The target is the molybdopterin synthase catalytic subunit from Acidobacteriota: MIPSVAVVEGPLDAAALRDAVRDPRAGAVVVFEGCARDHHEGRTVSELAYEAYGPMAEAQLAQLREEALAQFGLWACLINHRVGVVPLMEAAVVVVTAASHRREAFEAAAWIMDRIKERVPIWKRERYPDAVDTWVEGEQRHV

The starting design is a 79-residue minibinder: SENELTEEEIEEVFEELLEELPPDAKRLSKEEIRKIYKRVVKRYYSEGNAGASKSQQKRNLLGRAIKQIMRVVNGPLDY

Predicted structure:
């Protein structure tokens, strides 16, 4: 059983999420993956980690999902966000929308991503290869 | 609106915010955190969100405030 919204520690499975929304009424399905990239603001990124205010982050994603279902007339909407260290090229977030027609599915996915960036208490830390450690869980550094 | 949080209720959420913020947020003073929080409250109600129960309004304000503070501390999400 694939949860409709989740904040999870492990890798996201976009194919499983896509498969979970199969519906004969859906003429369009959009799968959006927000992936860790090797650049941010012109700098190379070697590590990207996400943290979340756990139950609140899931509650906010659930609200966005309910709003999107109503606003865009979707048949299905799944939103899964990963936390912890996300390897480069892996998805930090997957949004799947299913609608009768393509415009609603595309517009909903974009709207959801904008709202996640605006409202959902998930934040990131980045590590660059040319920088001293700026964030280390359980700090091992000695002065 | 008649269902909006009172000033006392908004202050209660601010006190909870101070308790719930991650340690990284200590880079900001309490005054800076309050400034951000006030903008979050103003925007929340400008979007017509007073229709939710007061309990839901408090949770929404808390979550959005944490988000905006951490955006200042750690930068915006970029995906």
């Amino acid at each position: 059983m694939i949860p409709s919204v989740a904040v999870v520690e492990g890798p996201l499975d976009a194919a499983a999420l896509r498969d979970a929304v199969r519906d004969p009424r859906a003429g369009a399905v959009v799968v959006f993956e927000g992936c860790a990239r090797d650049h941010h603001e012109g700098r190379t990124v070697s590590e990207l980690a996400y943290e979340a205010y756990g139950p609140m982050a899931e509650a906010q994603l659930a609200q966005l999902r309910e709003e999107a279902l109503a606003q865009f007339g979707l048949w299905a909407c799944l939103i899964n966000h990963r936390v912890g260290v996300v390897p480069l090229m892996e998805a930090a977030v997957v949004v799947v929308t299913a609608a009768s027609h393509r415009r609603e599915a595309f517009e909903a996915a974009a709207w959801i991503m904008d709202r996640i960036k605006e409202r959902v208490p998930i934040w990131k830390r980045e590590r660059y290869p040319d920088a001293v450690d700026t964030w280390v869980e359980g700090e091992q550094r000695h002065v | 609106s008649e269902n909006e949080l009172t000033e006392e209720e908004i202050e209660e959420v601010f006190e909870e915010l101070l308790e719930e913020l991650p340690p990284d947020a200590k880079r900001l003073s309490k005054e800076e955190i309050r400034k951000i929080y006030k903008r979050v409250v103003k925007r929340y109600y400008s979007e017509g969100n007073a229709g939710a129960s007061k309990s839901q309004q408090k949770r929404n304000l808390l979550g959005r405030a944490i988000k905006q503070i951490m955006r200042v501390v750690n930068g915006p999400l970029d995906y």

The target site combines a helical surface around Met56 and Gln60, a stretch from Lys117 to Arg125, and strand residues including Tyr50 and His81. The binder meets it mainly with its fourth helix and C-terminal tail. All structures and outcomes here are computational predictions, and none has been measured. Each variant is made from, and compared with, the best design so far, called the reference.

What happens with K67Q in the binder's fourth helix and D78N in its tail?

Prediction: binding is improved. Gln67 keeps the lysine's hydrogen bonds to the backbone of target Val120 and Ile122, while Asn78 gives up a salt bridge with target Arg37. Removing a positive charge near target Lys117 and Arg119 may help, but neither replacement is isolated. Both are carried forward.

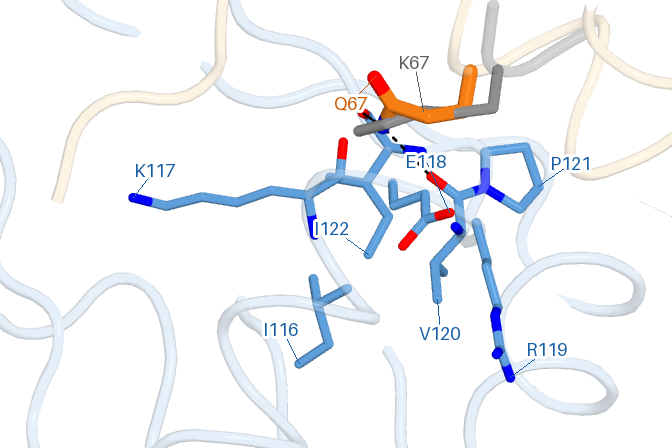
K67Q beside target Lys117 to Ile122, with the old side chain gray, the new one orange and target residues blue. Throughout, dashed lines are the polar contacts of just the one model drawn; the text counts only contacts that most of the models share.

Does R43K, in the third helix, make a difference?

Prediction: binding is essentially unchanged. Lysine forms a salt bridge with target Glu118 just as arginine does, so either positive group seems adequate. The reference keeps Arg43.

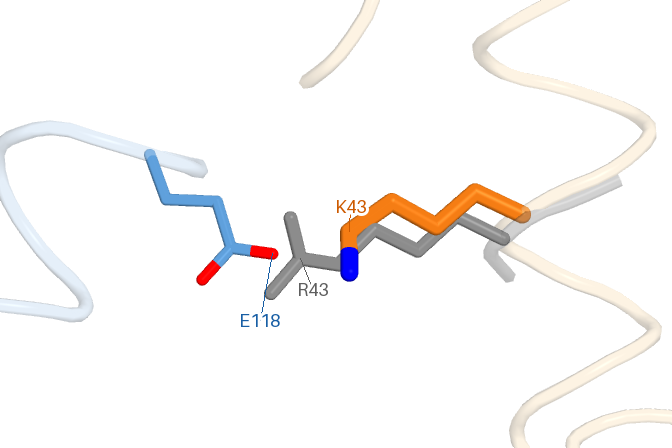
R43K next to target Glu118.

How does the tail respond to L77V?

Prediction: the modelled interface deteriorates. Leu77 lies against target Tyr50, Lys117, Ile122, Trp123 and Lys124, whereas valine retains only Tyr50. The shorter side chain probably cannot span this patch, and leucine stays.

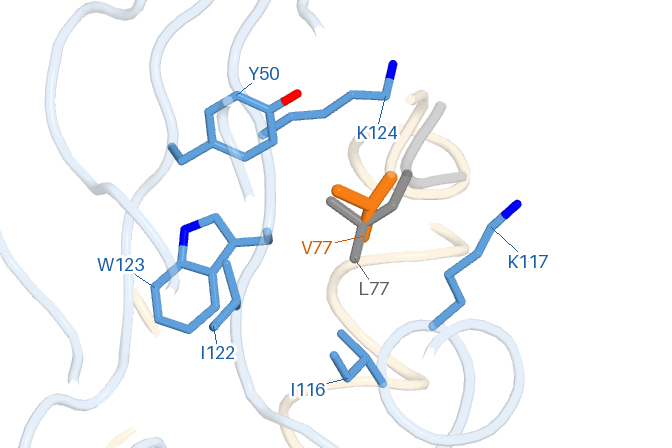
L77V among target Tyr50, Lys117, Ile122 and Trp123.

What comes of combining R59H, G63M and I66D in the fourth helix?

Prediction: binding is greatly reduced, and the variant cannot be placed reliably. In the reference, Ile66 rests on target Tyr53, Met56, Pro121 and Trp123. Aspartate would be costly to bury on that nonpolar surface, and Met63 may add crowding, though the effects cannot be separated. None is kept.

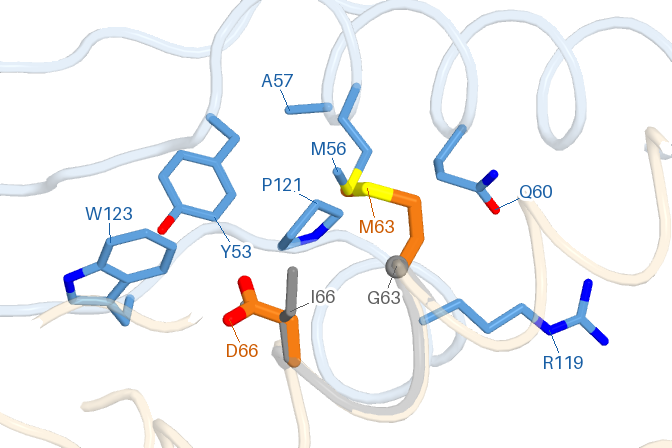
I66D and G63M laid onto the reference pose, near target Tyr53, Met56, Pro121 and Trp123.

What does L77M do in the tail?

Prediction: binding is reduced. Methionine reaches target Tyr50, Lys117, Ile122 and Trp123 but loses Lys124. Leucine's branched shape may fit better than a flexible, unbranched chain, and Leu77 remains.

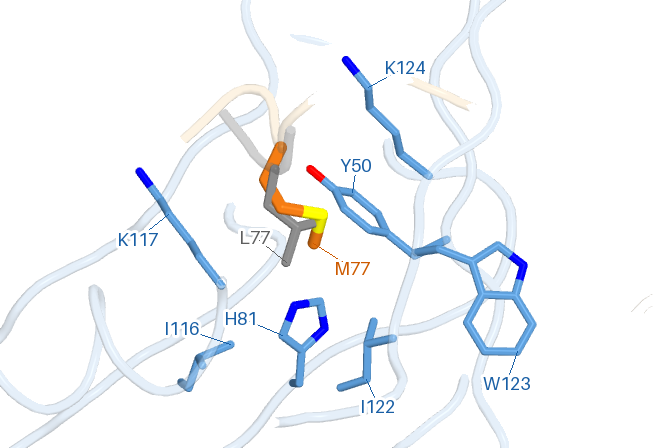
L77M with target Tyr50, Ile122, Trp123 and Lys124.

And Y79S, at the binder's C terminus?

Prediction: the modelled interface deteriorates sharply, leaving no dependable pose. Tyr79 nestles among target Gly34, Tyr50, Ala92, Val93, Met113 and Lys117 and hydrogen-bonds to His81. Serine also has a hydroxyl, but presumably lacks the bulk to fill this pocket or the reach to make that bond. Tyrosine is retained.

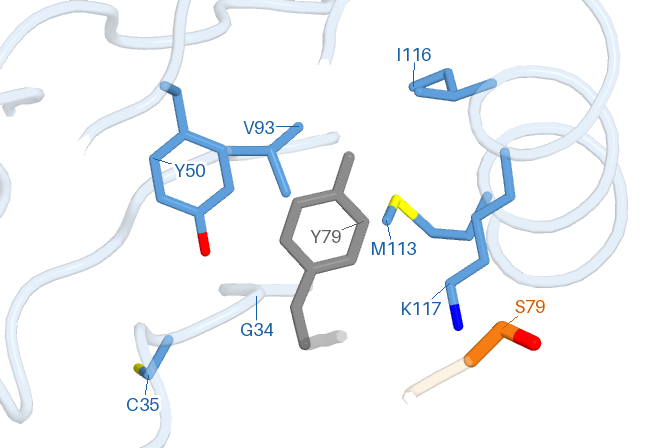
Y79S laid onto the reference pose, among target Gly34, Tyr50, Val93 and Met113.

How does the binder fare with A52K in a loop, plus Q56R and R59E in the fourth helix?

Prediction: the modelled interface improves. Arg56 leans against target Gln63 where glutamine made a hydrogen bond, Lys52 and Glu59 only graze the target, and binder Glu20 regains a hydrogen bond to target Tyr53. These contacts offer no clear explanation. All three replacements enter the reference.

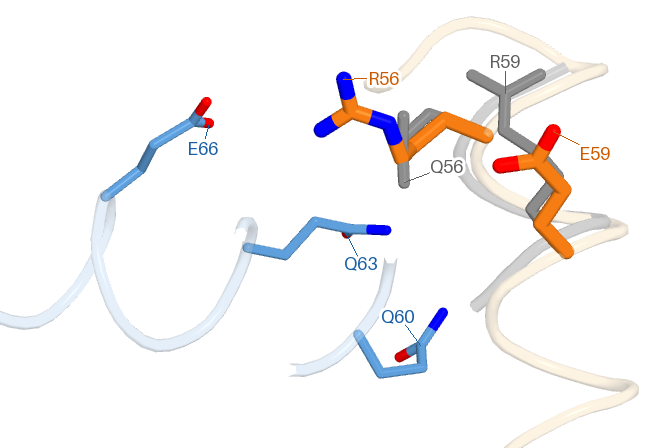
Q56R and R59E near target Gln60, Gln63 and Glu66.

What follows from E20A in the first helix?

Prediction: binding is improved. Alanine still touches target Tyr53, although the glutamate's hydrogen bond is gone. That bond may not have repaid the cost of drawing a charged group out of water. Ala20 is carried forward.

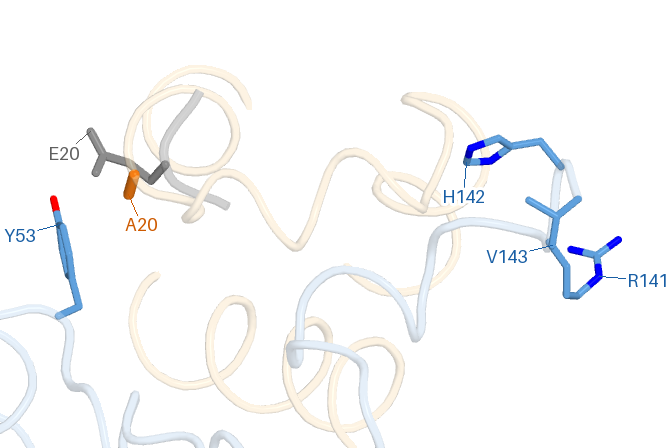
E20A beside target Tyr53 and Arg141 to Val143.

What is the effect of G63Y in the fourth helix?

Prediction: binding is much reduced. Glycine sits just within reach of target Met56, Gln60 and Pro121, and tyrosine presses against them. Meanwhile, packing is lost between binder Glu59 and target Met56, and between binder Gln67 and target Lys117. The ring may be too large to let the helix settle, so it is dropped.

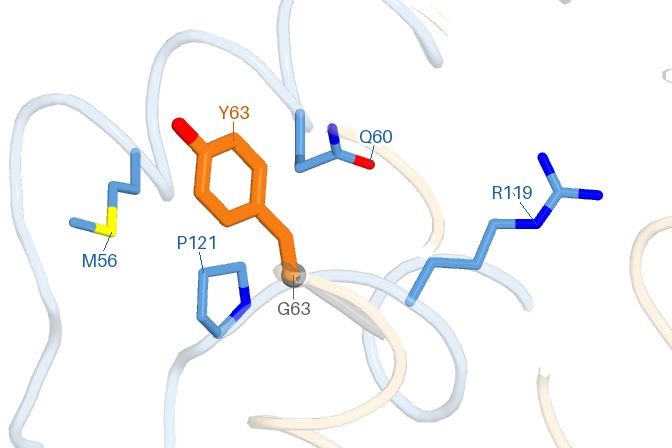
G63Y facing target Met56, Gln60, Arg119 and Pro121.

What about R27H in the second helix, with R56N and L62D in the fourth?

Prediction: the modelled interface deteriorates greatly. Position 27 makes no lasting target contact either way, Asn56 largely lets go of target Gln63, and Asp62 puts a charge against target Met56 where leucine offered a nonpolar partner. That mismatch is a plausible cause, though it is not isolated. The reference stands.

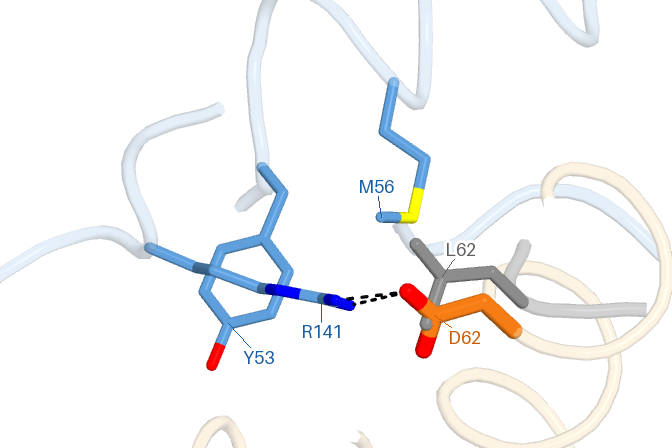
L62D near target Tyr53, Met56 and Arg141.

Does P22A, in the loop after the first helix, change anything?

Prediction: binding is reduced. Proline rests on target Trp123, while alanine finds no consistent partner. Proline rings pair well with aromatic faces and also stiffen loops, and either role could matter here. Pro22 stays.

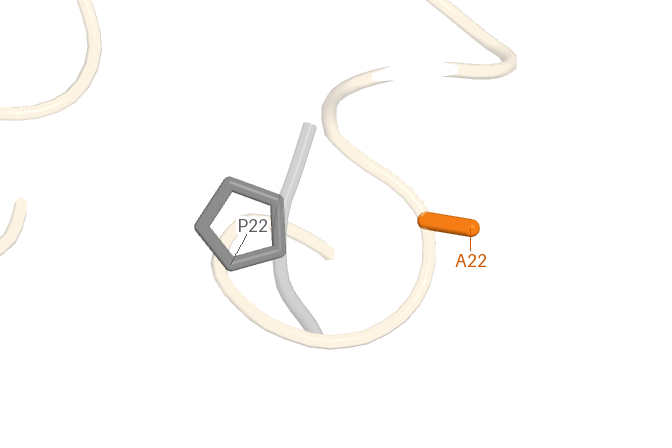
P22A, with the reference binder laid onto the new pose and no target residue close enough to draw.

How does Y79Q play out at the end of the tail?

Prediction: binding is strongly reduced. Glutamine does not hold the pocket around target His81, and the nearby tail loosens: binder Pro76 loses its backbone hydrogen bond to target Lys124, and binder Leu77 leaves target Tyr50. This suggests that Tyr79, which is kept, anchors its neighbours too.

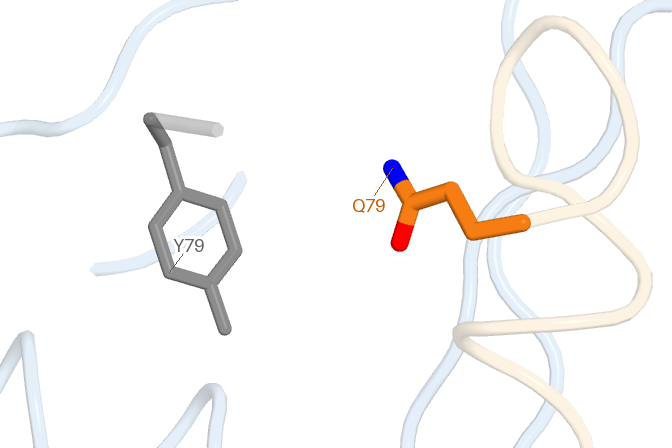
Y79Q, with the reference binder laid onto the new pose and no target residue within drawing range.

Where do N60H and M70I, both in the fourth helix, lead?

Prediction: the modelled interface deteriorates severely, and no trustworthy pose emerges. In the reference, Asn60 hydrogen-bonds to target Gln60 and Gln63, and Met70 lies on target Trp123. Histidine could upset the bonding geometry, or isoleucine could fall short of the tryptophan. Neither is adopted.

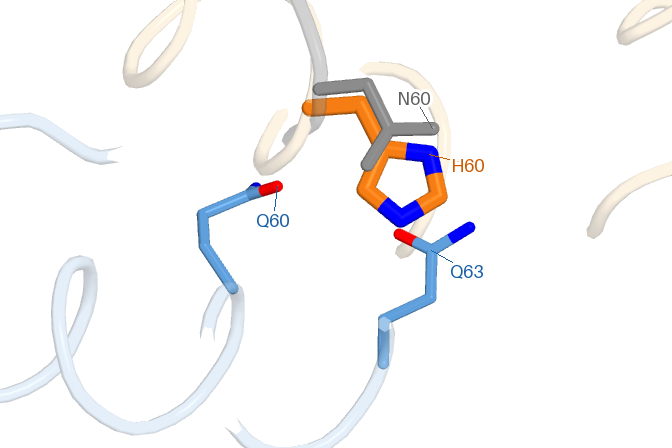
N60H beside target Gln60 and Gln63.

What does G63A do to the fourth helix's fit?

Prediction: the modelled interface improves. The new methyl group meets target Met56, Gln60 and Pro121, and binder Ile66 gains contact with Met56. Tyrosine touched the same residues, so the space apparently suits only a small side chain. Alanine also favors a helix more than glycine does. Ala63 joins the reference.

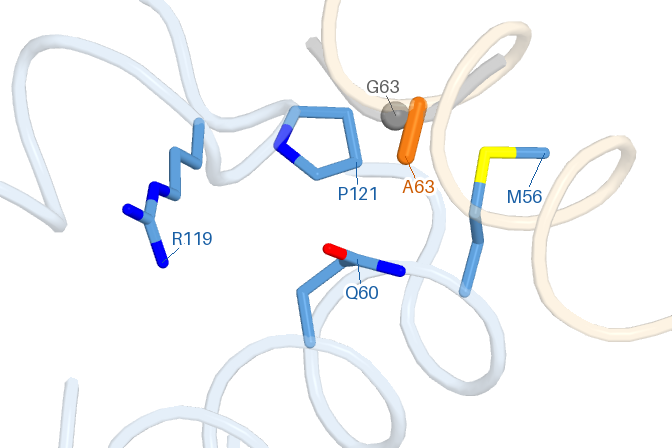
G63A facing target Met56, Gln60, Arg119 and Pro121.

What happens when E59S and Q67R in the fourth helix accompany L77M in the tail?

Prediction: binding is about the same. Position 59 stays peripheral, Arg67 hydrogen-bonds to the backbone of target Ile122 as well as Lys117, and Met77 trades packing with target Lys117 for a backbone hydrogen bond to Tyr50. Since L77M alone was unfavorable earlier, the other replacements may offset it. The reference is kept.

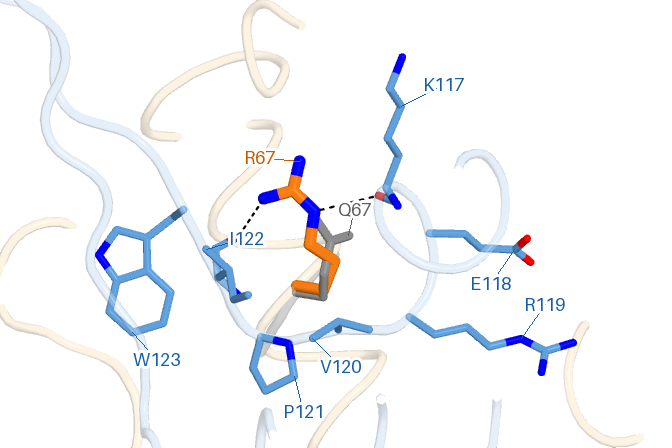
Q67R along target Lys117 to Trp123.

How does L21Y fare in the loop after the first helix?

Prediction: binding is reduced. Both side chains merely brush target Tyr53, so the local contacts do not explain the result, though the distant binder Pro76 loses its hydrogen bond to target Lys124. Leu21 remains.

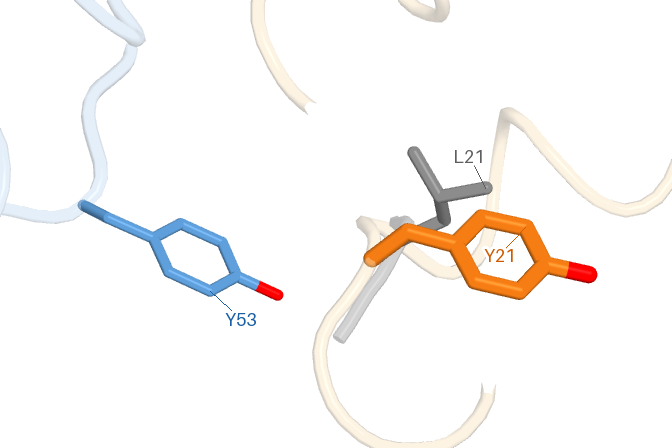
L21Y next to target Tyr53.

What results from pairing Q68Y in the fourth helix with Y79Q in the tail?

Prediction: the modelled interface deteriorates sharply, and the binder shifts position. Neither new residue keeps a stable contact, so Gln68's hydrogen bond to the backbone of target Glu118 disappears along with Tyr79's pocket contacts. Y79Q was already very damaging alone, leaving the role of Q68Y uncertain. Both are discarded.

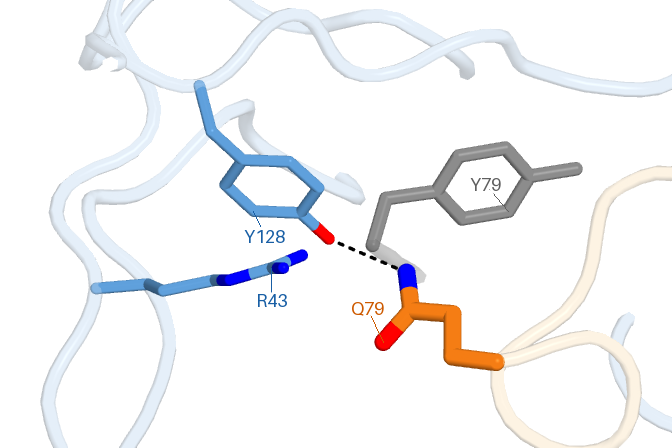
Y79Q, with the reference binder laid onto the new pose, near target Arg43 and Tyr128.

The best design overall carries E20A, A52K, Q56R, R59E, G63A, K67Q and D78N. Its interface is confidently modelled, and predicted binding is greatly improved over the start.

Its sequence is: SENELTEEEIEEVFEELLEALPPDAKRLSKEEIRKIYKRVVKRYYSEGNAGKSKSRQKENLLARAIQQIMRVVNGPLNY

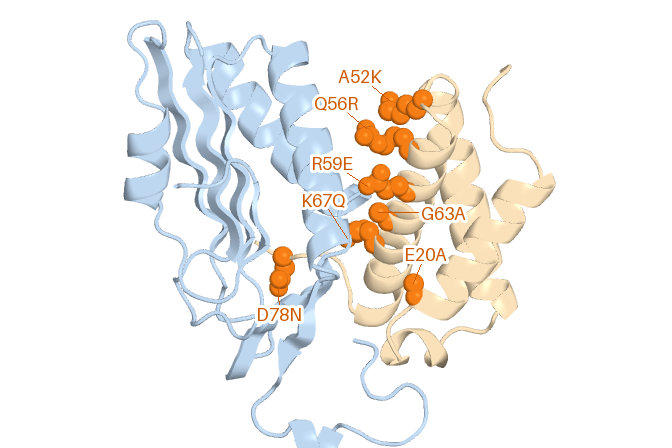
The final complex, with the target pale blue, the binder pale orange and side chains that differ from the start as orange spheres.

Against this target, the predictions favor a tail anchored by an aromatic and a branched nonpolar side chain. Binder Tyr79 fills the pocket beside target His81, where serine and glutamine fare far worse. Binder Leu77 spans target Tyr50 and Trp123, and does better than valine or methionine introduced alone. Away from the tail, the models prefer binder Pro22 against target Trp123, alanine over glutamate at position 20, and leucine over tyrosine at 21. Either arginine or lysine at binder position 43 can pair with target Glu118.

Along the fourth helix, the predictions favor a small alanine at 63. They also appear to favor nonpolar residues at 62, 66 and 70, asparagine at 60, and a side chain at 67 that donates hydrogen bonds to the target backbone, although that evidence comes from combined replacements. The changes to avoid, by these predictions, are a bulky residue at 63, loss of the tyrosine at 79, and probably a negative charge at 62 or 66, against the nonpolar surface around target Met56.